# Covering a helical face on an ABM domain protein

## The surface the binder covers

The target is an ABM domain-containing protein from Alphaproteobacteria. The binder, an 80-residue minibinder, covers a mostly helical surface: a greasy, small-residue middle with charged residues around it. Every structure and every binding outcome below is computed by a prediction model; none has been measured in a laboratory.

Target sequence: MILIEGTVRIPPANLEKARGVMEQMIRASRAEAGCIDYAYSVDVLDPGLIRVNERWESREALAAHFKTAHMATWRSFFPELGITDRSLRLYEADPEPI

Starting design: SMEELIERLAELAMKFLKGEMTPKDWKEFDKLAEEFAKKYPDEIEKVKEEVEEKYGKDEFSGYSAAAYIFVYLLVYLKKR

A model of the two together, with the target as the first chain:
């Protein structure tokens, strides 16, 4: 299993403007083959920090995700939305219940 | 025809701008965009050049024809 986690920064004033773009990105990504989970969350202590969490079945599924029209579209909105400081990491891991 | 493909692709891009784009719409867009790229290779090359001019070549390395066409249409539709 592939876990992606990290953050992007957005001016808090732009969160409402970003809602529709983020919703459409998340819904499209969740419908991709090999997507297990896909979520954006706002940090309760830092409203300009969006936490990204993704789970993919394989590196191949993740590689296909990076080529999609909805990914390109999301990235094209970063200047308009003021999104900066994208910092994501990949982990190979199997989940264990706790 | 090319006009029919462009019109439908633009309708789907407009759904995105309205916040109404669904996963089924993305699948339809991908199918039509692939057809466009196959039928109109000179036009898809122009689309790629313009998108890369605006966003930089490295930003779009490895993206599908559908990705280029969608972003191109969004830039065009926002200017109206």
């Amino acid at each position: 299993m592939i876990l992606i986690e990290g953050t992007v920064r957005i001016p808090p004033a732009n969160l409402e403007k970003a809602r529709g773009v983020m919703e459409q990105m998340i819904r499209a990504s969740r419908a991709e083959a090999g997507c297990i989970d896909y979520a954006y969350s706002v940090d309760v202590l830092d409203p300009g920090l969006i936490r990204v969490n993704e789970r993919w079945e394989s590196r191949e599924a993740l590689a296909a995700h990076f080529k999609t029209a909805h990914m390109a579209t999301w990235r094209s909105f970063f200047p308009e939305l003021g999104i900066t400081d994208r910092s994501l990491r990949l982990y190979e891991a199997d989940p264990e219940p706790i | 025809s090319m006009e029919e493909l462009i019109e439908r692709l633009a309708e789907l891009a407009m759904k995105f701008l309205k916040g109404e784009m669904t996963p089924k719409d993305w699948k339809e867009f991908d199918k039509l965009a692939e057809e466009f790229a196959k039928k109109y290779p000179d036009e898809i090359e122009k689309v790629k050049e313009e998108v890369e001019e605006k966003y930089g070549k490295d930003e779009f390395s490895g993206y599908s024809a559908a990705a280029y066409i969608f972003v191109y249409l969004l830039v065009y539709l926002k200017k109206r």

In the starting model, the binder's Phe16 sits against the target's Val21, Gln24, Thr73 and Phe77, while its Trp26 covers Ala28, Ala69 and His70. Binder Tyr63 and Ser64 meet the stretch around target Lys67. At the edges, binder Glu59 pairs with target Arg75, and binder Lys78 with target Glu80. This design is the first current lead.

## Helix 4 and its neighbours

With lysine 78 to glutamate, is binding to the target tightened or loosened? Lys78, on the binder's helix 4, packs against the target's Phe77 and forms a salt bridge with its Glu80.

Result: Loosened, by the model's prediction. Glu78 now sits near Glu80 with the same negative charge, so repulsion in place of attraction is the likely reason. The starting design stays the current lead.

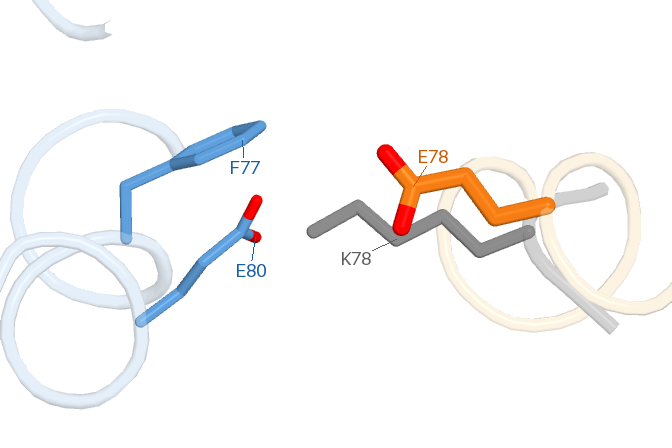
Close-up of lysine 78 to glutamate, with the old side chain gray, the new one orange, and the target's Phe77 and Glu80 blue. Throughout, dashed lines are the polar contacts of just the one model drawn; a bond that most other predictions lack is treated as absent in the text.

What would you expect if phenylalanine 70 to asparagine were applied to the binder and then tested against the target? Phe70, also on helix 4, packs against the target's Thr73.

Result: Expect roughly unchanged binding, the model suggests. Asn70 hydrogen-bonds to Thr73, and binder Trp26 gains contact there too, but binder Tyr63 loses its packing on target Lys67 and Met71. These gains and losses may offset each other. The lead does not change.

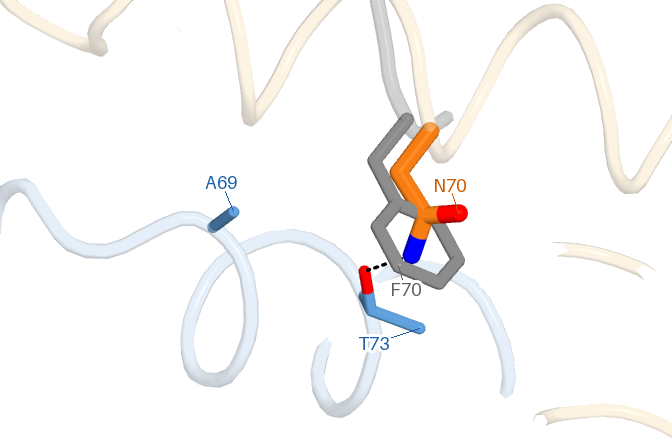
Close-up of phenylalanine 70 to asparagine, with the target's Ala69 and Thr73.

I wonder if you could help me understand the effect of glutamate 59 to aspartate together with phenylalanine 70 to arginine on how well the binder recognises the target. In the lead, loop residue Glu59 makes a salt bridge with target Arg75, and Phe70 packs on target Thr73.

Result: Recognition suffers badly, according to the prediction. The model gives no dependable placement for the variant, so no new contacts can be read, and the two substitutions cannot be told apart. The starting design is kept.

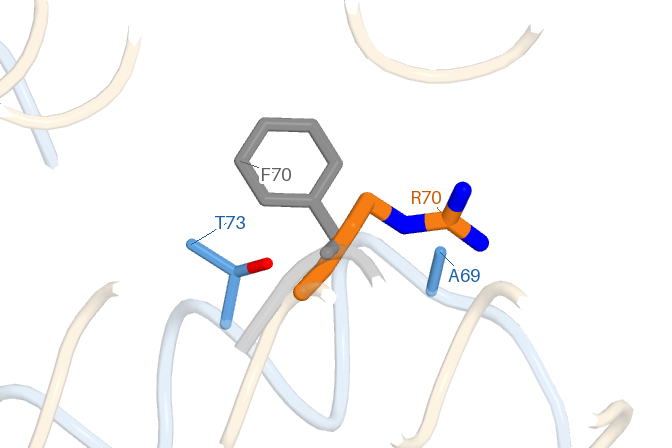
Close-up of phenylalanine 70 to arginine, with the target's Ala69 and Thr73.

True or false: compared with the current lead, methionine 21 to serine plus lysine 78 to phenylalanine changes binding to the target very little. Met21, in a loop, hydrogen-bonds through its backbone to target Gln24; Lys78 holds Phe77 and Glu80 as before.

Result: False; binding is predicted to deteriorate greatly. The binding pose is too uncertain to interpret. Phenylalanine cannot form the salt bridge to Glu80, which may contribute, but the share of each substitution is unknown. The lead stands.

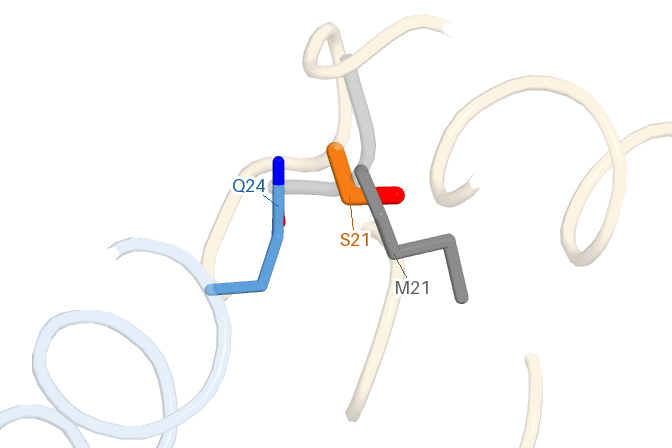
Close-up of methionine 21 to serine, with the target's Gln24.

We would like to know, if possible, whether the alanine 67 to tryptophan variant should be considered a downgrade from the current lead. Ala67 is a small helix 4 residue that lies close to target Lys67, Thr68, Ala69 and Ala72 but makes only light contact.

Result: Yes, a large downgrade in the prediction. No reliable pose emerges. Tryptophan is far bulkier than alanine, and there is probably no room for it so near the target. The starting design remains in place.

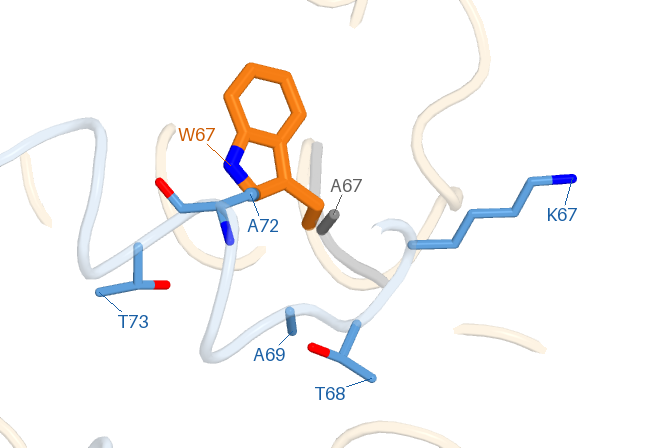
Close-up of alanine 67 to tryptophan, with the target's Lys67, Thr68, Ala69, Ala72 and Thr73.

## The loop facing Lys67 and Arg75

Does serine 64 to aspartate reduce binding to the target? Ser64 sits in the loop before helix 4. It shares a backbone-to-backbone hydrogen bond with target Lys67, and its side chain also hydrogen-bonds to that residue's backbone.

Result: No, the model predicts that it increases it. Asp64 keeps the backbone-to-backbone bond and now packs against Lys67, though the side-chain hydrogen bond is gone. A short, negative side chain beside a positive lysine is a plausible reason. The current lead now carries Asp64.

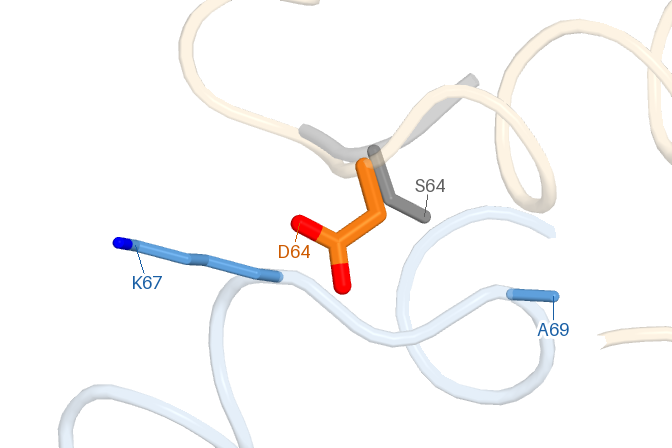
Close-up of serine 64 to aspartate, with the target's Lys67 and Ala69.

With glutamate 59 to glutamine, is binding to the target tightened or loosened? Glu59 still forms its salt bridge with target Arg75 in the new lead.

Result: Loosened, by the look of the prediction. Gln59 keeps only a faint contact with Arg75. Glutamine is similar in size but uncharged, so the lost charge pairing is the likely cause. Glu59 is retained.

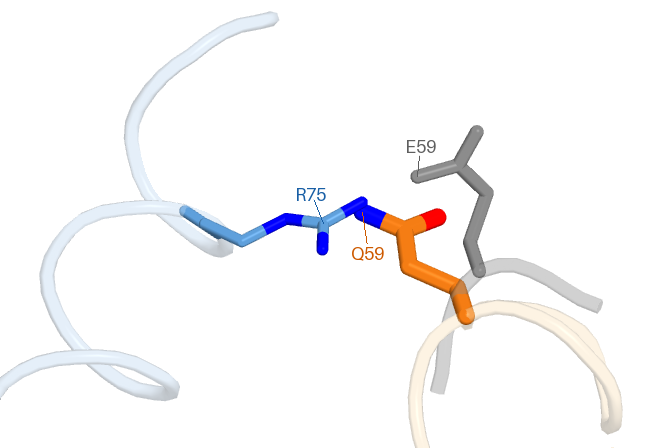
Close-up of glutamate 59 to glutamine, with the target's Arg75.

What would you expect if tyrosine 63 to methionine were applied to the binder and then tested against the target? Tyr63, next to Asp64 in the loop, spreads over the target's Phe66, Lys67, Met71 and Ala72.

Result: Expect weaker binding, likely, on the model's evidence. Met63 packs only on Ala72. The smaller contact area is a reasonable explanation. The lead keeps Tyr63.

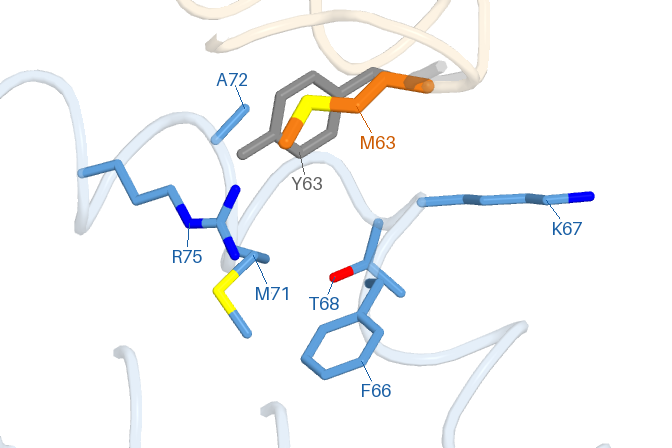
Close-up of tyrosine 63 to methionine, with the target's Phe66, Lys67, Thr68, Met71, Ala72 and Arg75.

## From helix 1 across to the loop and helix 2

I wonder if you could help me understand the effect of phenylalanine 16 to arginine on how well the binder recognises the target. Phe16, on helix 1, packs against target Val21, Gln24, Thr73 and Phe77, and its backbone hydrogen-bonds to Gln24.

Result: Recognition is predicted to suffer severely. The model offers no trustworthy arrangement to inspect. A charged side chain is probably a poor substitute for an aromatic one beside Val21 and Phe77. Phe16 stays in the lead.

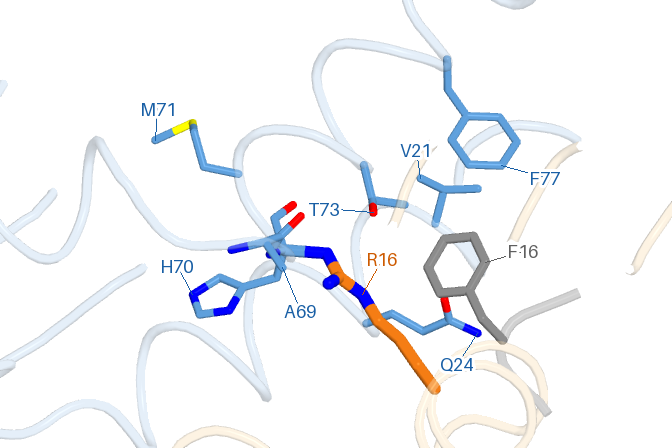
Close-up of phenylalanine 16 to arginine, with the target's Val21, Gln24, Ala69, His70, Met71, Thr73 and Phe77.

True or false: compared with the current lead, tyrosine 63 to methionine combined with phenylalanine 70 to methionine changes binding to the target very little. Tyr63 covers target Phe66, Lys67, Met71 and Ala72, while Phe70 packs on target Thr73.

Result: False; binding is predicted to improve. Met63 packs on Lys67 and Ala72, Met70 only grazes Ala69 and Thr73, and binder Trp26 gains packing on Thr73. Methionine 63 alone was predicted to weaken binding, so the gain depends on methionine 70, either by itself or through the pairing; the contacts do not settle which. The current lead now carries Met63, Asp64 and Met70.

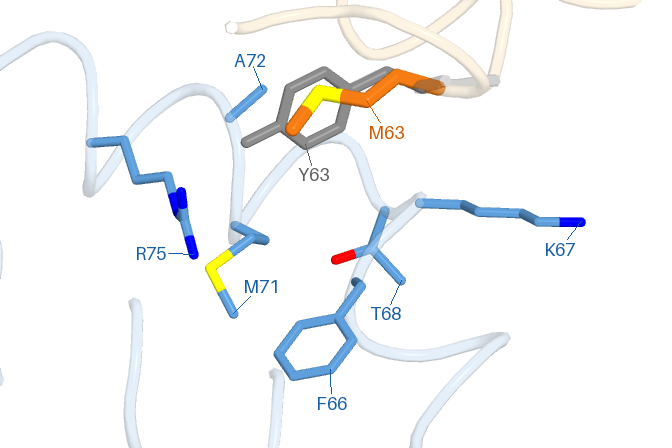
Close-up of tyrosine 63 to methionine, with the target's Phe66, Lys67, Thr68, Met71, Ala72 and Arg75.

We would like to know, if possible, whether the tryptophan 26 to tyrosine variant should be considered a downgrade from the current lead. Trp26, on helix 2, packs against the target's Ala28, Ala69, His70 and Thr73.

Result: Yes, a steep downgrade as predicted. The variant's placement cannot be trusted, so its contacts stay unknown. Tyrosine is aromatic too, but smaller, and may not fill the same space. Trp26 is kept.

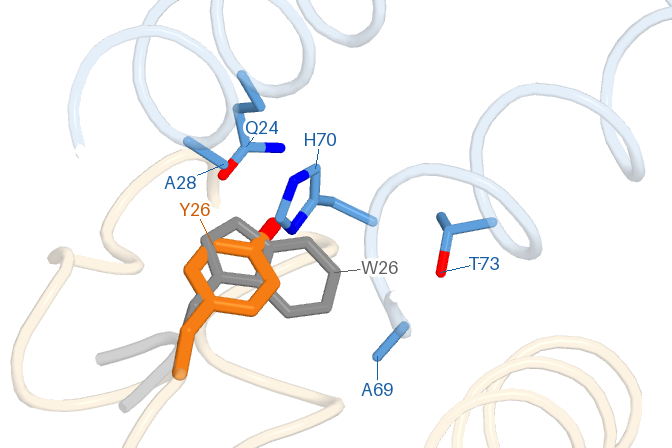
Close-up of tryptophan 26 to tyrosine, with the target's Gln24, Ala28, Ala69, His70 and Thr73.

Does aspartate 64 to glutamate reduce binding to the target? Asp64 packs on target Lys67 and shares a backbone-to-backbone hydrogen bond with it.

Result: Yes, the model predicts a large reduction. It finds no firm pose for this candidate. The charge is unchanged, so the extra length of glutamate is the likely problem. The lead keeps Asp64.

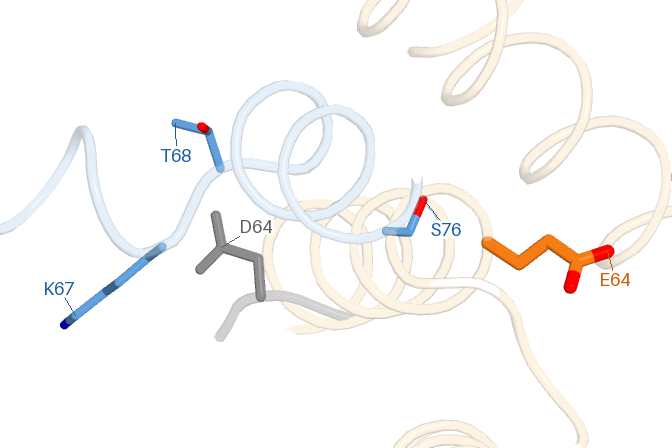
Close-up of aspartate 64 to glutamate, the variant laid onto the earlier design's pose, with the target's Lys67, Thr68 and Ser76.

## Small residues of helix 4, and Phe16 again

With alanine 66 to phenylalanine, is binding to the target tightened or loosened? Ala66, at the start of helix 4, only brushes the target's Ala69.

Result: Loosened, and by a wide margin, in the prediction. Phe66 of the binder barely reaches target Lys67. Elsewhere, binder Phe29, Phe60 and Leu74 gain packing, but Asp64 loses its backbone bond to Lys67, Met63 its packing there, and Glu20 its backbone bond to target Gln24. The bulky ring probably disturbs the neighbouring loop. The lead is unchanged.

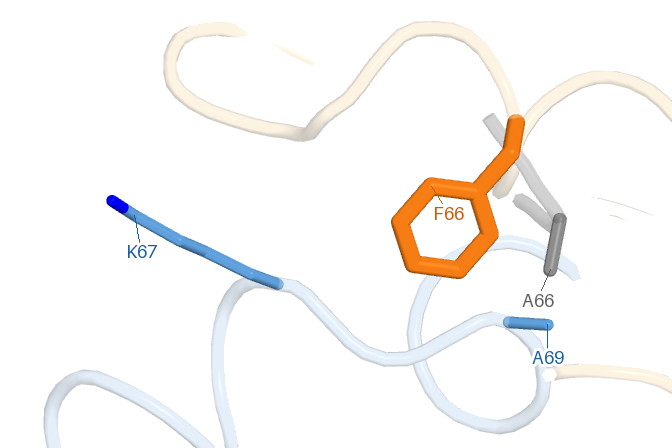
Close-up of alanine 66 to phenylalanine, with the target's Lys67 and Ala69.

What would you expect if phenylalanine 16 to leucine were applied to the binder and then tested against the target? Phe16 packs on target Val21, Gln24, Thr73 and Phe77, with a backbone hydrogen bond to Gln24.

Result: Expect weaker binding, likely, says the model. Leu16 keeps the backbone bond and its packing on Thr73 and Phe77, but no longer packs on Val21 or Gln24. Binder Trp26, Tyr55 and Phe60 each lose a contact as well. Leucine is greasy but smaller and not aromatic, which may explain the loss. Phe16 remains.

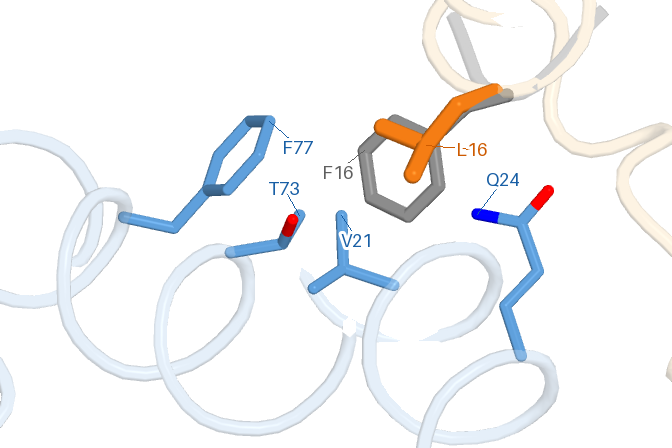
Close-up of phenylalanine 16 to leucine, with the target's Val21, Gln24, Thr73 and Phe77.

I wonder if you could help me understand the effect of alanine 67 to glycine on how well the binder recognises the target. Ala67 lies lightly against target Lys67, Thr68, Ala69 and Ala72.

Result: Recognition improves, in the model's estimate. Gly67 grazes only Ala69 and Ala72, yet binder Phe60 now packs on target Ser76 and Met63 on target Met71, while Leu74 lets go of Thr73. Removing even a small side chain may ease the fit here. The current lead now carries Met63, Asp64, Gly67 and Met70.

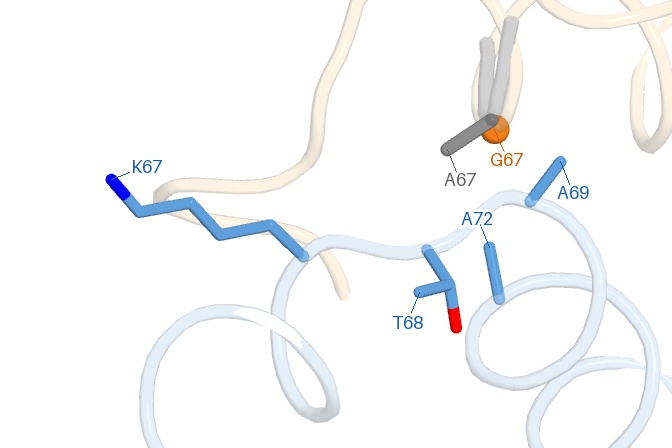
Close-up of alanine 67 to glycine, with the target's Lys67, Thr68, Ala69 and Ala72.

True or false: compared with the current lead, alanine 66 to phenylalanine changes binding to the target very little. The substitution is now made beside Gly67; Ala66 still just brushes target Ala69.

Result: False; binding is predicted to deteriorate greatly. Binder Phe66 and Phe29 both pack on Ala69, but Met63 loses Met71 and Asp64 loses its backbone bond to Lys67. Added bulk probably costs more in the loop than it earns. Ala66 stays.

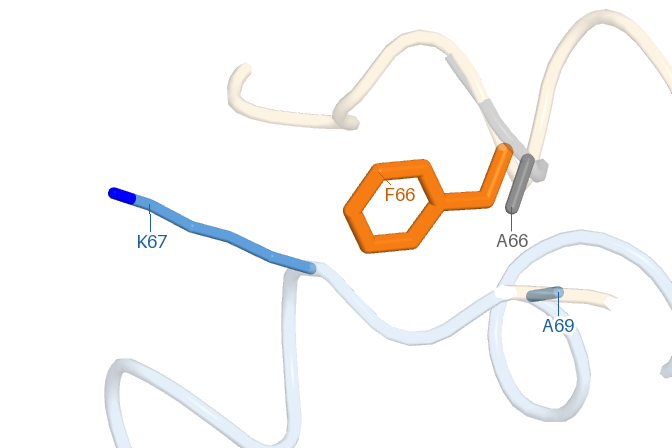
Close-up of alanine 66 to phenylalanine, with the target's Lys67 and Ala69.

## Back to the loop and the Glu80 edge

We would like to know, if possible, whether the aspartate 64 to leucine variant should be considered a downgrade from the current lead. Asp64 packs on target Lys67 and holds it by a backbone-to-backbone hydrogen bond.

Result: Yes, a downgrade, by prediction. Leu64 keeps both contacts with Lys67, but binder Met63 loses its packing on Lys67 and Met71. Leucine also lacks the negative charge that suits a lysine, a likely part of the cause. Asp64 is retained.

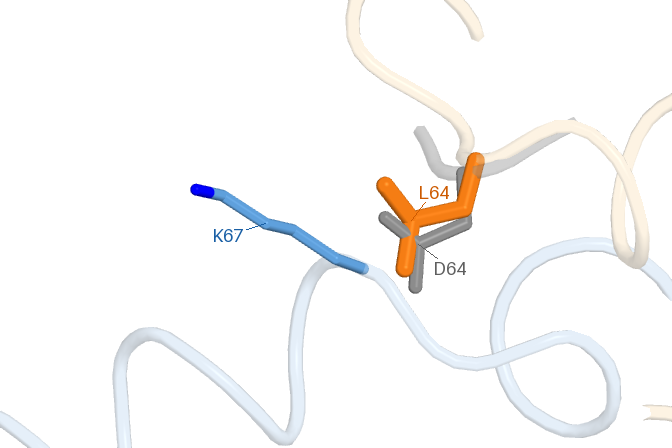
Close-up of aspartate 64 to leucine, with the target's Lys67.

Does phenylalanine 60 to valine together with lysine 78 to tryptophan reduce binding to the target? Phe60, in the loop, packs on target Ala72 and Ser76; Lys78 packs on target Phe77 and pairs with Glu80.

Result: Yes, the predicted reduction is large. No contacts can be read with confidence. Tryptophan cannot replace the salt bridge to Glu80, which may matter, but the two substitutions are not separated. The lead is unchanged.

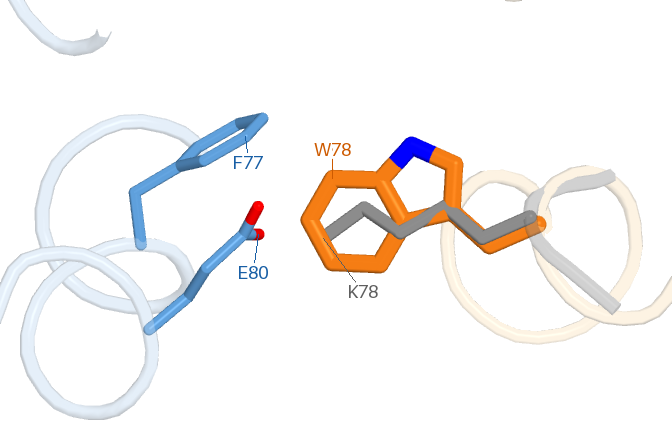
Close-up of lysine 78 to tryptophan, with the target's Phe77 and Glu80.

## The finished design

The overall best is the lead carrying tyrosine 63 to methionine, serine 64 to aspartate, alanine 67 to glycine and phenylalanine 70 to methionine. It is predicted to bind far better than the starting design, with a confidently modelled interface.

Final design: SMEELIERLAELAMKFLKGEMTPKDWKEFDKLAEEFAKKYPDEIEKVKEEVEEKYGKDEFSGMDAAGYIMVYLLVYLKKR

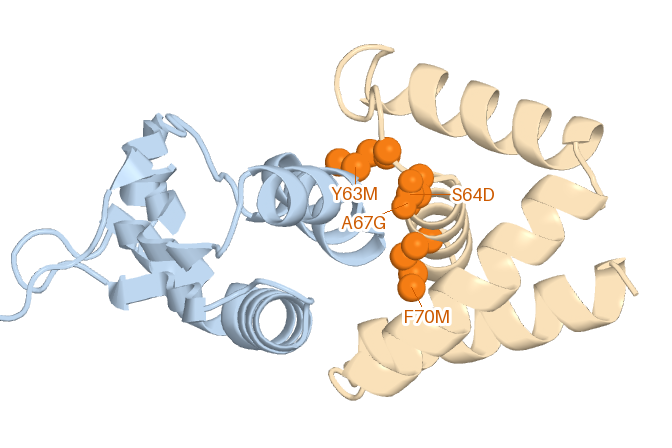
The whole final complex, with the target pale blue, the binder pale orange, and the side chains that differ from the start shown as orange spheres.

## What this target wants from a binder

The predictions favor large aromatic side chains at the core. Position 16 wants phenylalanine against Val21, Gln24, Thr73 and Phe77: leucine is predicted to be weaker and arginine much weaker. Position 26 wants tryptophan over Ala28, Ala69, His70 and Thr73, since even tyrosine is expected to cost a great deal.

At the edges, the charge should oppose the target's. Glutamate 59 suits Arg75, and lysine 78 suits Glu80; glutamine at the first and glutamate at the second are both predicted to weaken binding. Aromatic residues at 78 appear only in poor paired candidates, so the evidence against them is less direct. Facing Lys67, position 64 favors an aspartate, short as well as negative: serine and leucine are predicted to be weaker, and the longer glutamate much weaker.

Where helix 4 runs close to the target, small is better. Glycine is favored at 67 and alanine at 66, and large aromatics at either are predicted to do serious harm, even when they add a contact.

Positions 63 and 70 call for more caution. Methionine at both is favored, but methionine at 63 alone is not, and methionine at 70 was never tested alone. Asparagine at 70 looks neutral, while arginine there was seen only in a poor pair. Methionine 21 and phenylalanine 60 were also changed only in pairs, so keeping them is the cautious choice rather than a demonstrated need.